# Nanobody swaps against a polyhydroxyalkanoic acid synthase

The nanobody (VHH) covers a largely hydrophobic surface of helices and loops, with a few charged side chains among them. The target is polyhydroxyalkanoic acid synthase from Beijerinckiaceae, or possibly one domain of it.

Target sequence: MSRSITMSFPHELGIAEAKRRIGERFDLLKREYVDKVGKADIAWVGDTAHLDVSALGQRATAEIEVKAADIRVEVHLPWLLAAMASKVEGLLKSNAQDTLRIGTTKKV

Starting nanobody: QVQLVESGGGLVQPRGSLRLSCAASGFIDSIWIMSWYRQAPGKEREMVSTILIDDGRTNYSDSVKGRFTISRDNAKNTVYLHMNSLKPEDTAVYYCNAITTYGAPWGQGTQVTVSS

Predicted structure:
């Protein structure tokens, strides 16, 4: 049975910078988790990213809607991964915090 | 960190059997999923089998379904691949992979050779 996870995360970056950081974070996670075991793609439609991940013989999708002060993340898990929804939520929270809140938009 | 060590590879006759082991160490409580992959010379690494650690659900590629079985020893943090009815096409380096909270480490691989 499939399962959806929905989460929201506040940010102070503005839309353009949030989108840029989401793209960078996607590339990092793709290299860390997916590149030797599957494929992952991101496509933007306006301020919403559509993610498509295939690995472990399964396919997962996600949408990230970027607003001025928050993002809304929705993840659609296939049946094999649905039992791991709480672990996926934890990974999403950790990565959202790293992407959106690490003190500032600026690094030297 | 999680470290993975594969063992059990070797030379085997067609239609023979072999059992591979993948022992996990380190932050083993962070492991969500363990999988076997294989890579034959000149080919891309492909999924063979996967097992969810807490749930026990399994998945198999079509090429091994009915011949290979993945299982886990709860006490030893070890995952096995029981390979039966082996074919020359199964010749490859077999790799263990874990999906964890902190990343997706790989073992160094173990060679399986099915002679004709």

Numbering runs sequentially along each chain and follows no antibody scheme. At the start, CDR1 meets target Leu56, Met84, Lys87 and Leu91, while CDR2 reaches target Trp79, Leu80, Met84 and Lys87. CDR3 gathers around target Tyr33, and the framework covers target Lys36, Val37 and Leu56.

Every structure and outcome here is computed, so each verdict comes from a predicted interface rather than an assay. Each candidate is built on the running best, initially the starting nanobody.

## Leu52 to Tyr, Asp54 to Glu, Arg57 to Asn

In CDR2, Leu52 rests on target Leu80 and Met84, Asp54 forms a salt bridge with target Lys87, and Arg57 lies against target Trp79 and hydrogen-bonds to its backbone. The prediction classifies this candidate as strongly affinity-reducing. No reliable pose emerges, so contacts cannot show which swap is responsible.

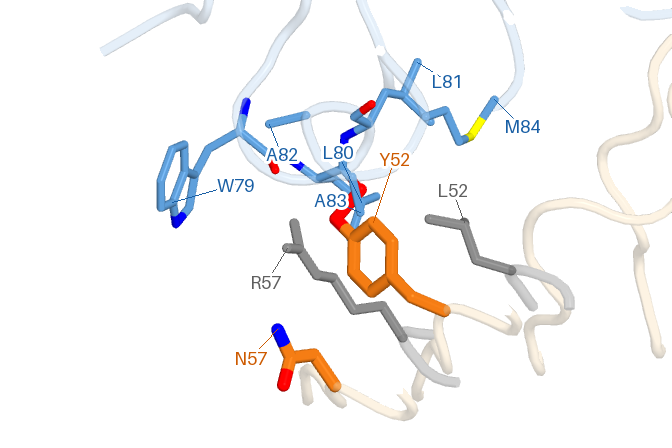
Leu52 to Tyr and Arg57 to Asn near target Trp79, Leu80 and Met84, with old side chains gray, new ones orange and target residues blue. The close-ups each come from a single predicted structure, whose polar contacts are dashed; a bond that most other predictions lack is treated as absent in the text.

## Arg57 to Gly, Thr101 to Ala, Gly103 to Pro

Binder Arg57 holds target Trp79, while Thr101 and Gly103 in CDR3 hydrogen-bond through their backbones to target Tyr33. Scoring these swaps suggests much poorer binding. The nanobody cannot be placed with confidence. Glycine loosens a backbone and proline restricts it, so either loop may have changed shape.

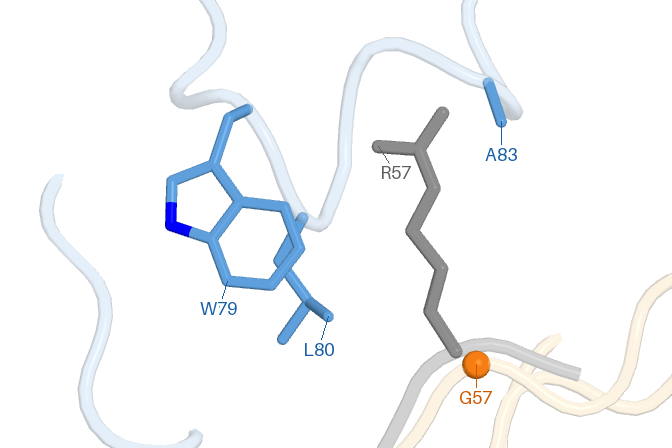
Arg57 to Gly, overlaid on the earlier pose, near target Trp79, Leu80 and Ala83.

## Trp32 to Ile, Asn59 to Trp

Trp32 in CDR1 spans Met84, Lys87 and Leu91 on a target helix. Binder Asn59 only grazes target Leu56, Gly57, Gln58 and Leu80. Against the running best, this candidate is predicted to lose heavily on binding. Its pose is uncertain. Isoleucine probably cannot cover as much helix as the broad indole ring, though added bulk at position 59 could also contribute.

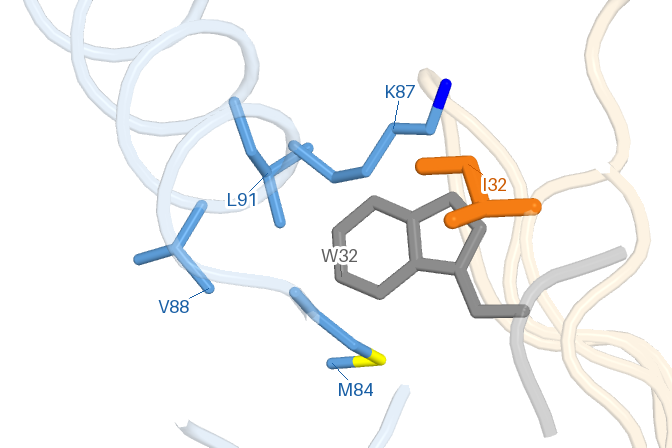
Trp32 to Ile beside target Met84, Lys87, Val88 and Leu91.

## Thr50 to Phe, Arg57 to Ile, Asn59 to Tyr

In CDR2, Thr50 touches target Leu80, Arg57 holds target Trp79, and Asn59 has only glancing contacts. The computed classification is strongly affinity-enhancing, and all three swaps enter the running best.

Phe50 reaches across target Leu56, Leu80 and Leu81, and Tyr59 settles on target Leu80. Binder Ile99 gains target Leu56, while binder Leu52 loses target Leu80. Ile57 gives up target Trp79 and merely brushes Leu80, so the arginine's contacts are dispensable in this setting. Aromatic rings likely bury the leucine cluster better than small polar side chains do, although no swap is tested alone.

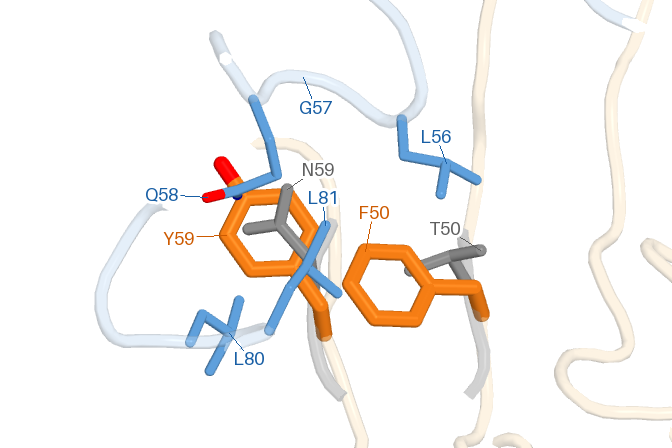
Asn59 to Tyr and Thr50 to Phe with target Leu56, Gln58, Leu80 and Leu81.

## Thr101 to Val, Gly103 to Trp

Both original CDR3 residues make backbone hydrogen bonds to target Tyr33. Scoring the pair suggests poorer binding. Val101 and Trp103 only skim that tyrosine and both bonds disappear, though binder Ile33 gains packing on target Leu56. The new side chains may displace the loop, which is how a swap can break a bond made by the backbone.

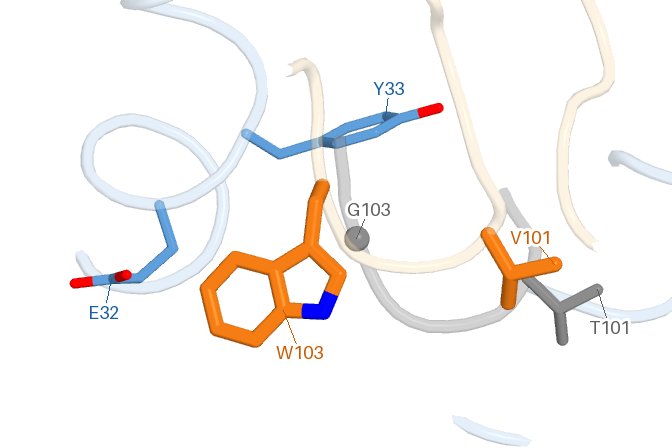
Gly103 to Trp and Thr101 to Val near target Glu32 and Tyr33.

## Trp32 to Phe, Ala104 to Glu

Binder Trp32 covers target Met84, Lys87 and Leu91, and binder Ala104 sits against target Tyr33. Against the running best, the candidate is expected to lose by a wide margin. No dependable pose results. Phenylalanine may be too small for the helix face, or glutamate may be unwelcome beside target Tyr33 and the acidic Glu32.

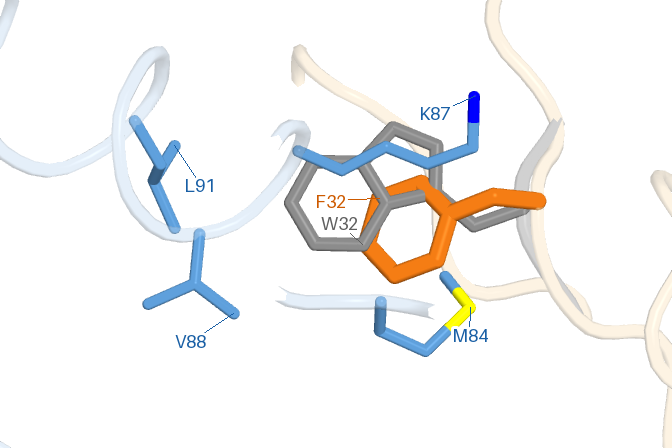
Trp32 to Phe, overlaid on the earlier pose, with target Met84, Lys87, Val88 and Leu91.

## Ile99 to Arg, Thr100 to His

In CDR3, Ile99 bridges target Tyr33 and Leu56, and the Thr100 backbone bonds to the same tyrosine. This mutant's predicted class is strongly affinity-reducing. The model settles on no clear arrangement. Burying a charge between aromatic and aliphatic side chains is a plausible cost, but the histidine's share is unknown.

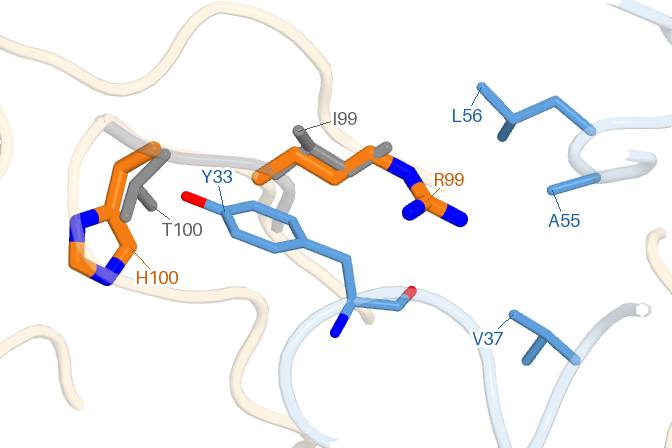
Ile99 to Arg and Thr100 to His, overlaid on the earlier pose, near target Tyr33, Val37 and Leu56.

## Phe50 to Leu, Leu52 to Ile

Binder Phe50 covers target Leu56, Leu80 and Leu81, and binder Leu52 presses on target Met84. Scoring these swaps suggests weaker binding. Leu50 keeps only target Leu56, Ile52 makes just faint contacts, and binder Ile99 loses target Leu56. Both replacements are hydrophobic, so reach and shape appear to matter as well.

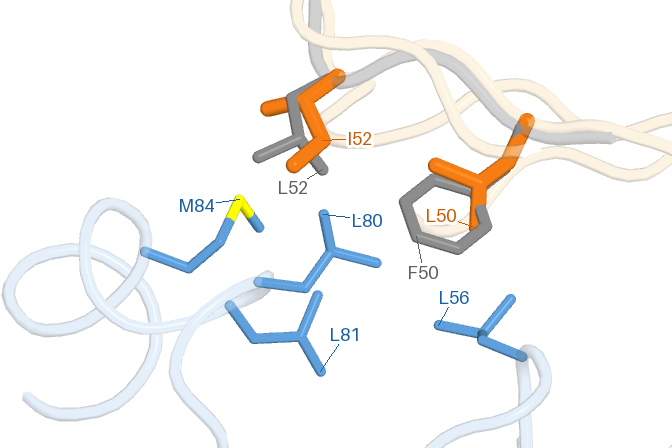
Phe50 to Leu and Leu52 to Ile with target Leu56, Leu80, Leu81 and Met84.

## Phe50 to Arg, Tyr102 to Trp

Binder Phe50 sits on the target's leucine cluster, whereas Tyr102 in CDR3 hardly reaches target Glu32 and Tyr33. Against the running best, modelled binding falls far behind. The pose is unresolved. Leucines offer no partner for arginine's charge, a likely problem that cannot be separated from the effect of Trp102.

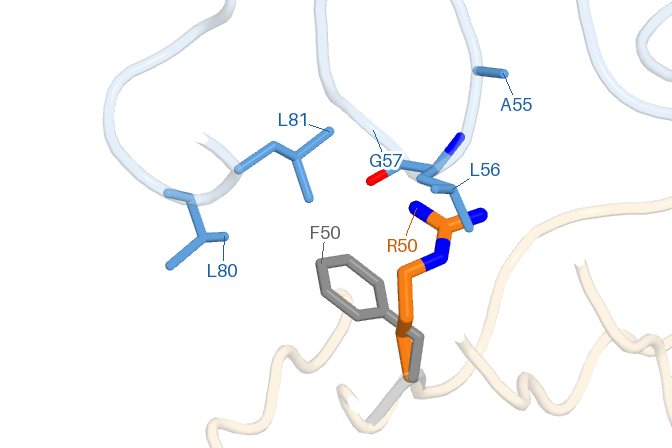
Phe50 to Arg, overlaid on the earlier pose, among target Leu56, Leu80 and Leu81.

## Ser35 to Phe, Thr101 to His, Tyr102 to Phe

Ser35 in CDR1 grazes target Leu56. Binder Thr101 bonds through its backbone to target Tyr33, which binder Tyr102 touches lightly. The computed classification is about affinity-neutral, and the running best stays.

Phe35 packs against target Leu56. His101 keeps the backbone bond, meets target Leu91 and hydrogen-bonds to target Ser94, while Phe102 remains peripheral. Binder Ala104 adds a backbone bond to target Glu32. However, binder Phe50 loses target Leu56 and Leu81, and binder Ile99 loses target Leu56, so gains and losses seem to cancel.

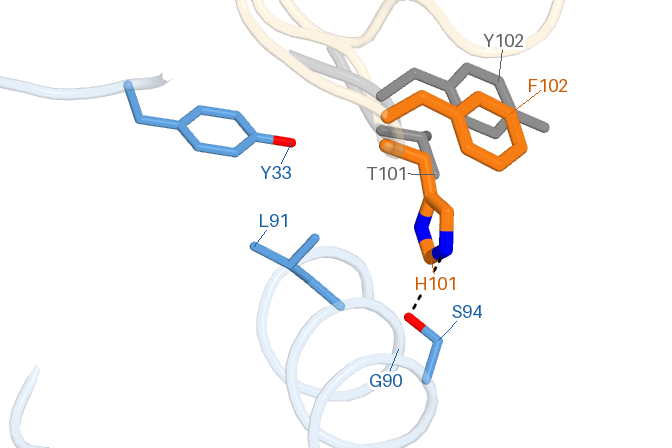
Thr101 to His and Tyr102 to Phe with target Tyr33, Leu91 and Ser94.

## Leu52 to Trp, Ile99 to Ala, Ala104 to Met

Binder Leu52 contacts target Met84. Binder Ile99 and Ala104 both lean on target Tyr33, with Ile99 also reaching target Leu56. Scoring the trio suggests far poorer binding. There is no trustworthy pose to inspect. Shrinking one neighbor of the tyrosine while enlarging another may spoil the fit, and Trp52 may crowd CDR2.

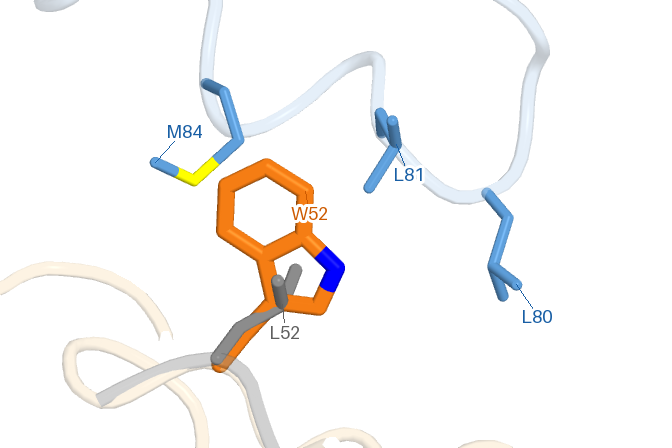
Leu52 to Trp, overlaid on the earlier pose, near target Leu80, Leu81 and Met84.

## Leu52 to Trp, Asp55 to Ile, Tyr59 to Gln

In CDR2, Leu52 rests on target Met84, Asp55 skims target Ala83, and Tyr59 lies on target Leu80. Against the running best, the prediction is a large loss in binding. Yet Trp52 contacts target Ala83 and Met84, Ile55 still skims that alanine, and Gln59 keeps target Leu80. These contacts do not explain the drop.

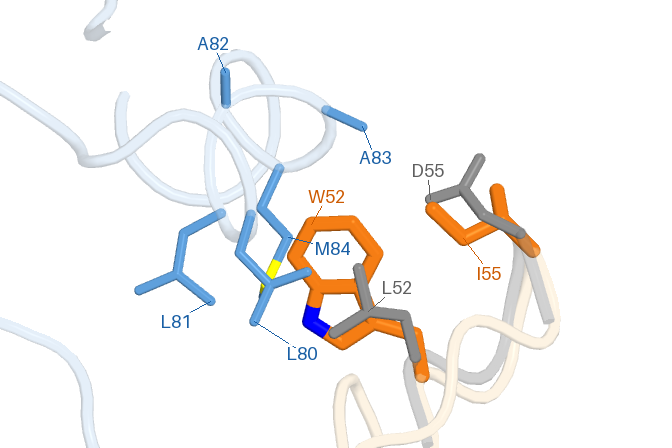
Leu52 to Trp and Asp55 to Ile beside target Leu80, Ala83 and Met84.

## Ser35 to Phe, Ile57 to Thr

Binder Ser35 and Ile57 lightly touch target Leu56 and Leu80, respectively. The candidate is classified in the prediction as strongly affinity-reducing. Neither new residue holds a steady target contact. Binder Tyr37 gains target Leu56, but binder Phe50 and Ile99 lose it, and Phe50 also leaves target Leu81.

The same losses appear in the earlier Phe35 candidate, which suggests that a ring here disrupts neighboring packing. That candidate's added contacts may have compensated, or Thr57 may carry a cost of its own.

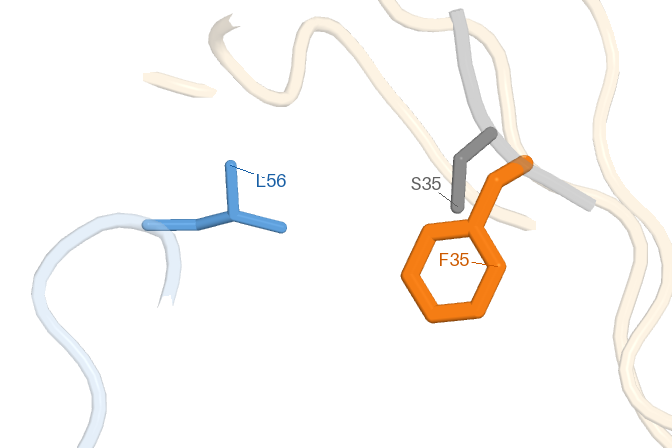
Ser35 to Phe near target Leu56.

## Tyr59 to Phe, Gly103 to Leu

Binder Tyr59 covers target Leu80, and the backbone of binder Gly103 bonds to target Tyr33. Scoring this pair points to much weaker binding. Phe59 retains its leucine contact, but Leu103 loses the bond and only brushes target Glu32 and Tyr33. As with tryptophan, a side chain at 103 probably disturbs the loop, though the missing hydroxyl at 59 could matter too.

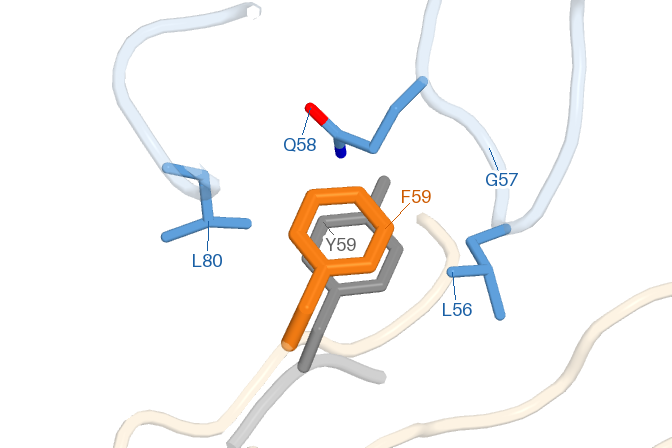
Tyr59 to Phe with target Leu56, Gly57, Gln58 and Leu80.

## Ser35 to Ala, Thr101 to Asp

Binder Ser35 just reaches target Leu56, and binder Thr101 makes its backbone bond to target Tyr33. Against the running best, this candidate is predicted to win on binding, and both swaps are carried forward.

Ala35 and Asp101 keep their predecessors' contacts, and the differences appear elsewhere. Binder Trp32, Ile33 and Arg45 gain packing on target Val88, Leu56 and Val37, respectively, while binder Ile99 loses target Leu56. The nanobody may seat more snugly overall, but the gain cannot be assigned to either swap.

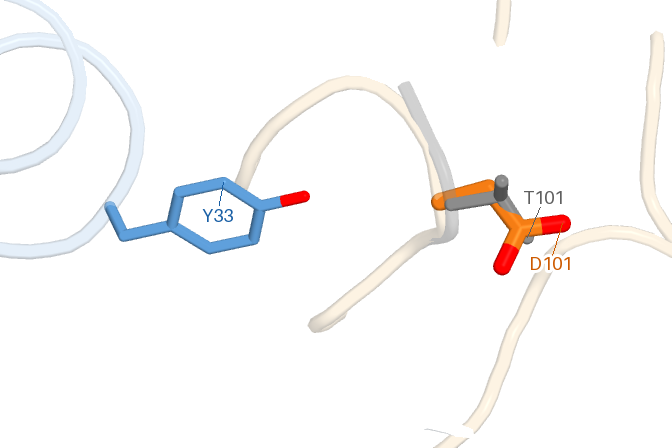
Thr101 to Asp beside target Tyr33.

## Phe50 to Tyr, Tyr59 to Phe, Gly103 to Val

Binder Phe50 spans the target's leucine cluster, binder Tyr59 rests on target Leu80, and binder Gly103 bonds to target Tyr33. The modelled classification is strongly affinity-reducing. No convincing pose is found. The result fits the other replacements of Gly103, although burying a hydroxyl among leucines at position 50, or removing one at 59, may also be costly.

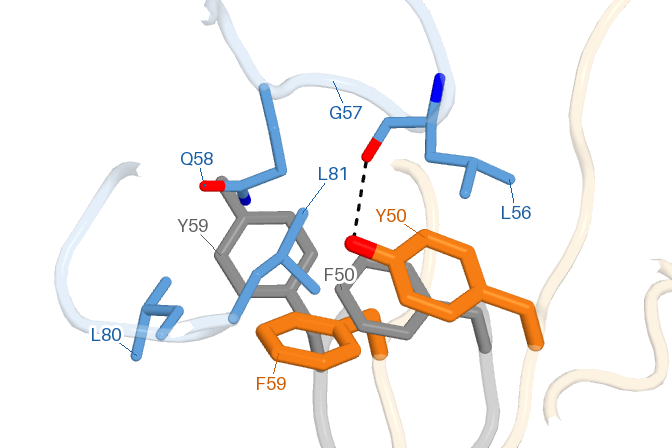
Phe50 to Tyr and Tyr59 to Phe near target Leu56, Gln58, Leu80 and Leu81.

## The final design and what the predictions favor

The overall best carries Ser35 to Ala, Thr50 to Phe, Arg57 to Ile, Asn59 to Tyr and Thr101 to Asp. It is predicted to bind far better than the start, with a confidently modelled interface.

Final nanobody: QVQLVESGGGLVQPRGSLRLSCAASGFIDSIWIMAWYRQAPGKEREMVSFILIDDGITYYSDSVKGRFTISRDNAKNTVYLHMNSLKPEDTAVYYCNAITDYGAPWGQGTQVTVSS

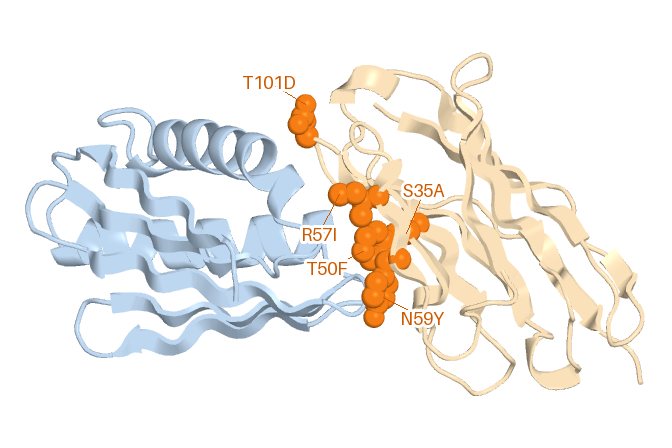
The whole final complex, with the target pale blue, the binder pale orange and side chains that differ from the start as orange spheres.

The predictions favor broad hydrophobic cover on the target's leucines and nearby helix. Binder Phe50 spans target Leu56, Leu80 and Leu81, helped by binder Ile33, Met47 and Tyr59. Binder Trp32 lies across target Met84, Lys87, Val88 and Leu91, with binder Leu52 on the methionine and Asp54 paired with the lysine. Framework Tyr37, Arg45 and Trp106 cover target Val37.

Around target Tyr33, they favor a CDR3 that keeps backbone hydrogen bonds from positions 100, 101 and 103, flanked by Ile99 and a small Ala104, whose backbone also bonds to target Glu32. Position 101 accepts polar threonine, histidine or aspartate, whereas every candidate lacking Gly103 is predicted to bind worse.

The predictions prefer a small residue at binder position 35 and disfavor candidates with arginine at 50 or 99, a smaller side chain at 32, or extra bulk at 52 or 104. Because the swaps come in groups, each of these single-position preferences remains an inference.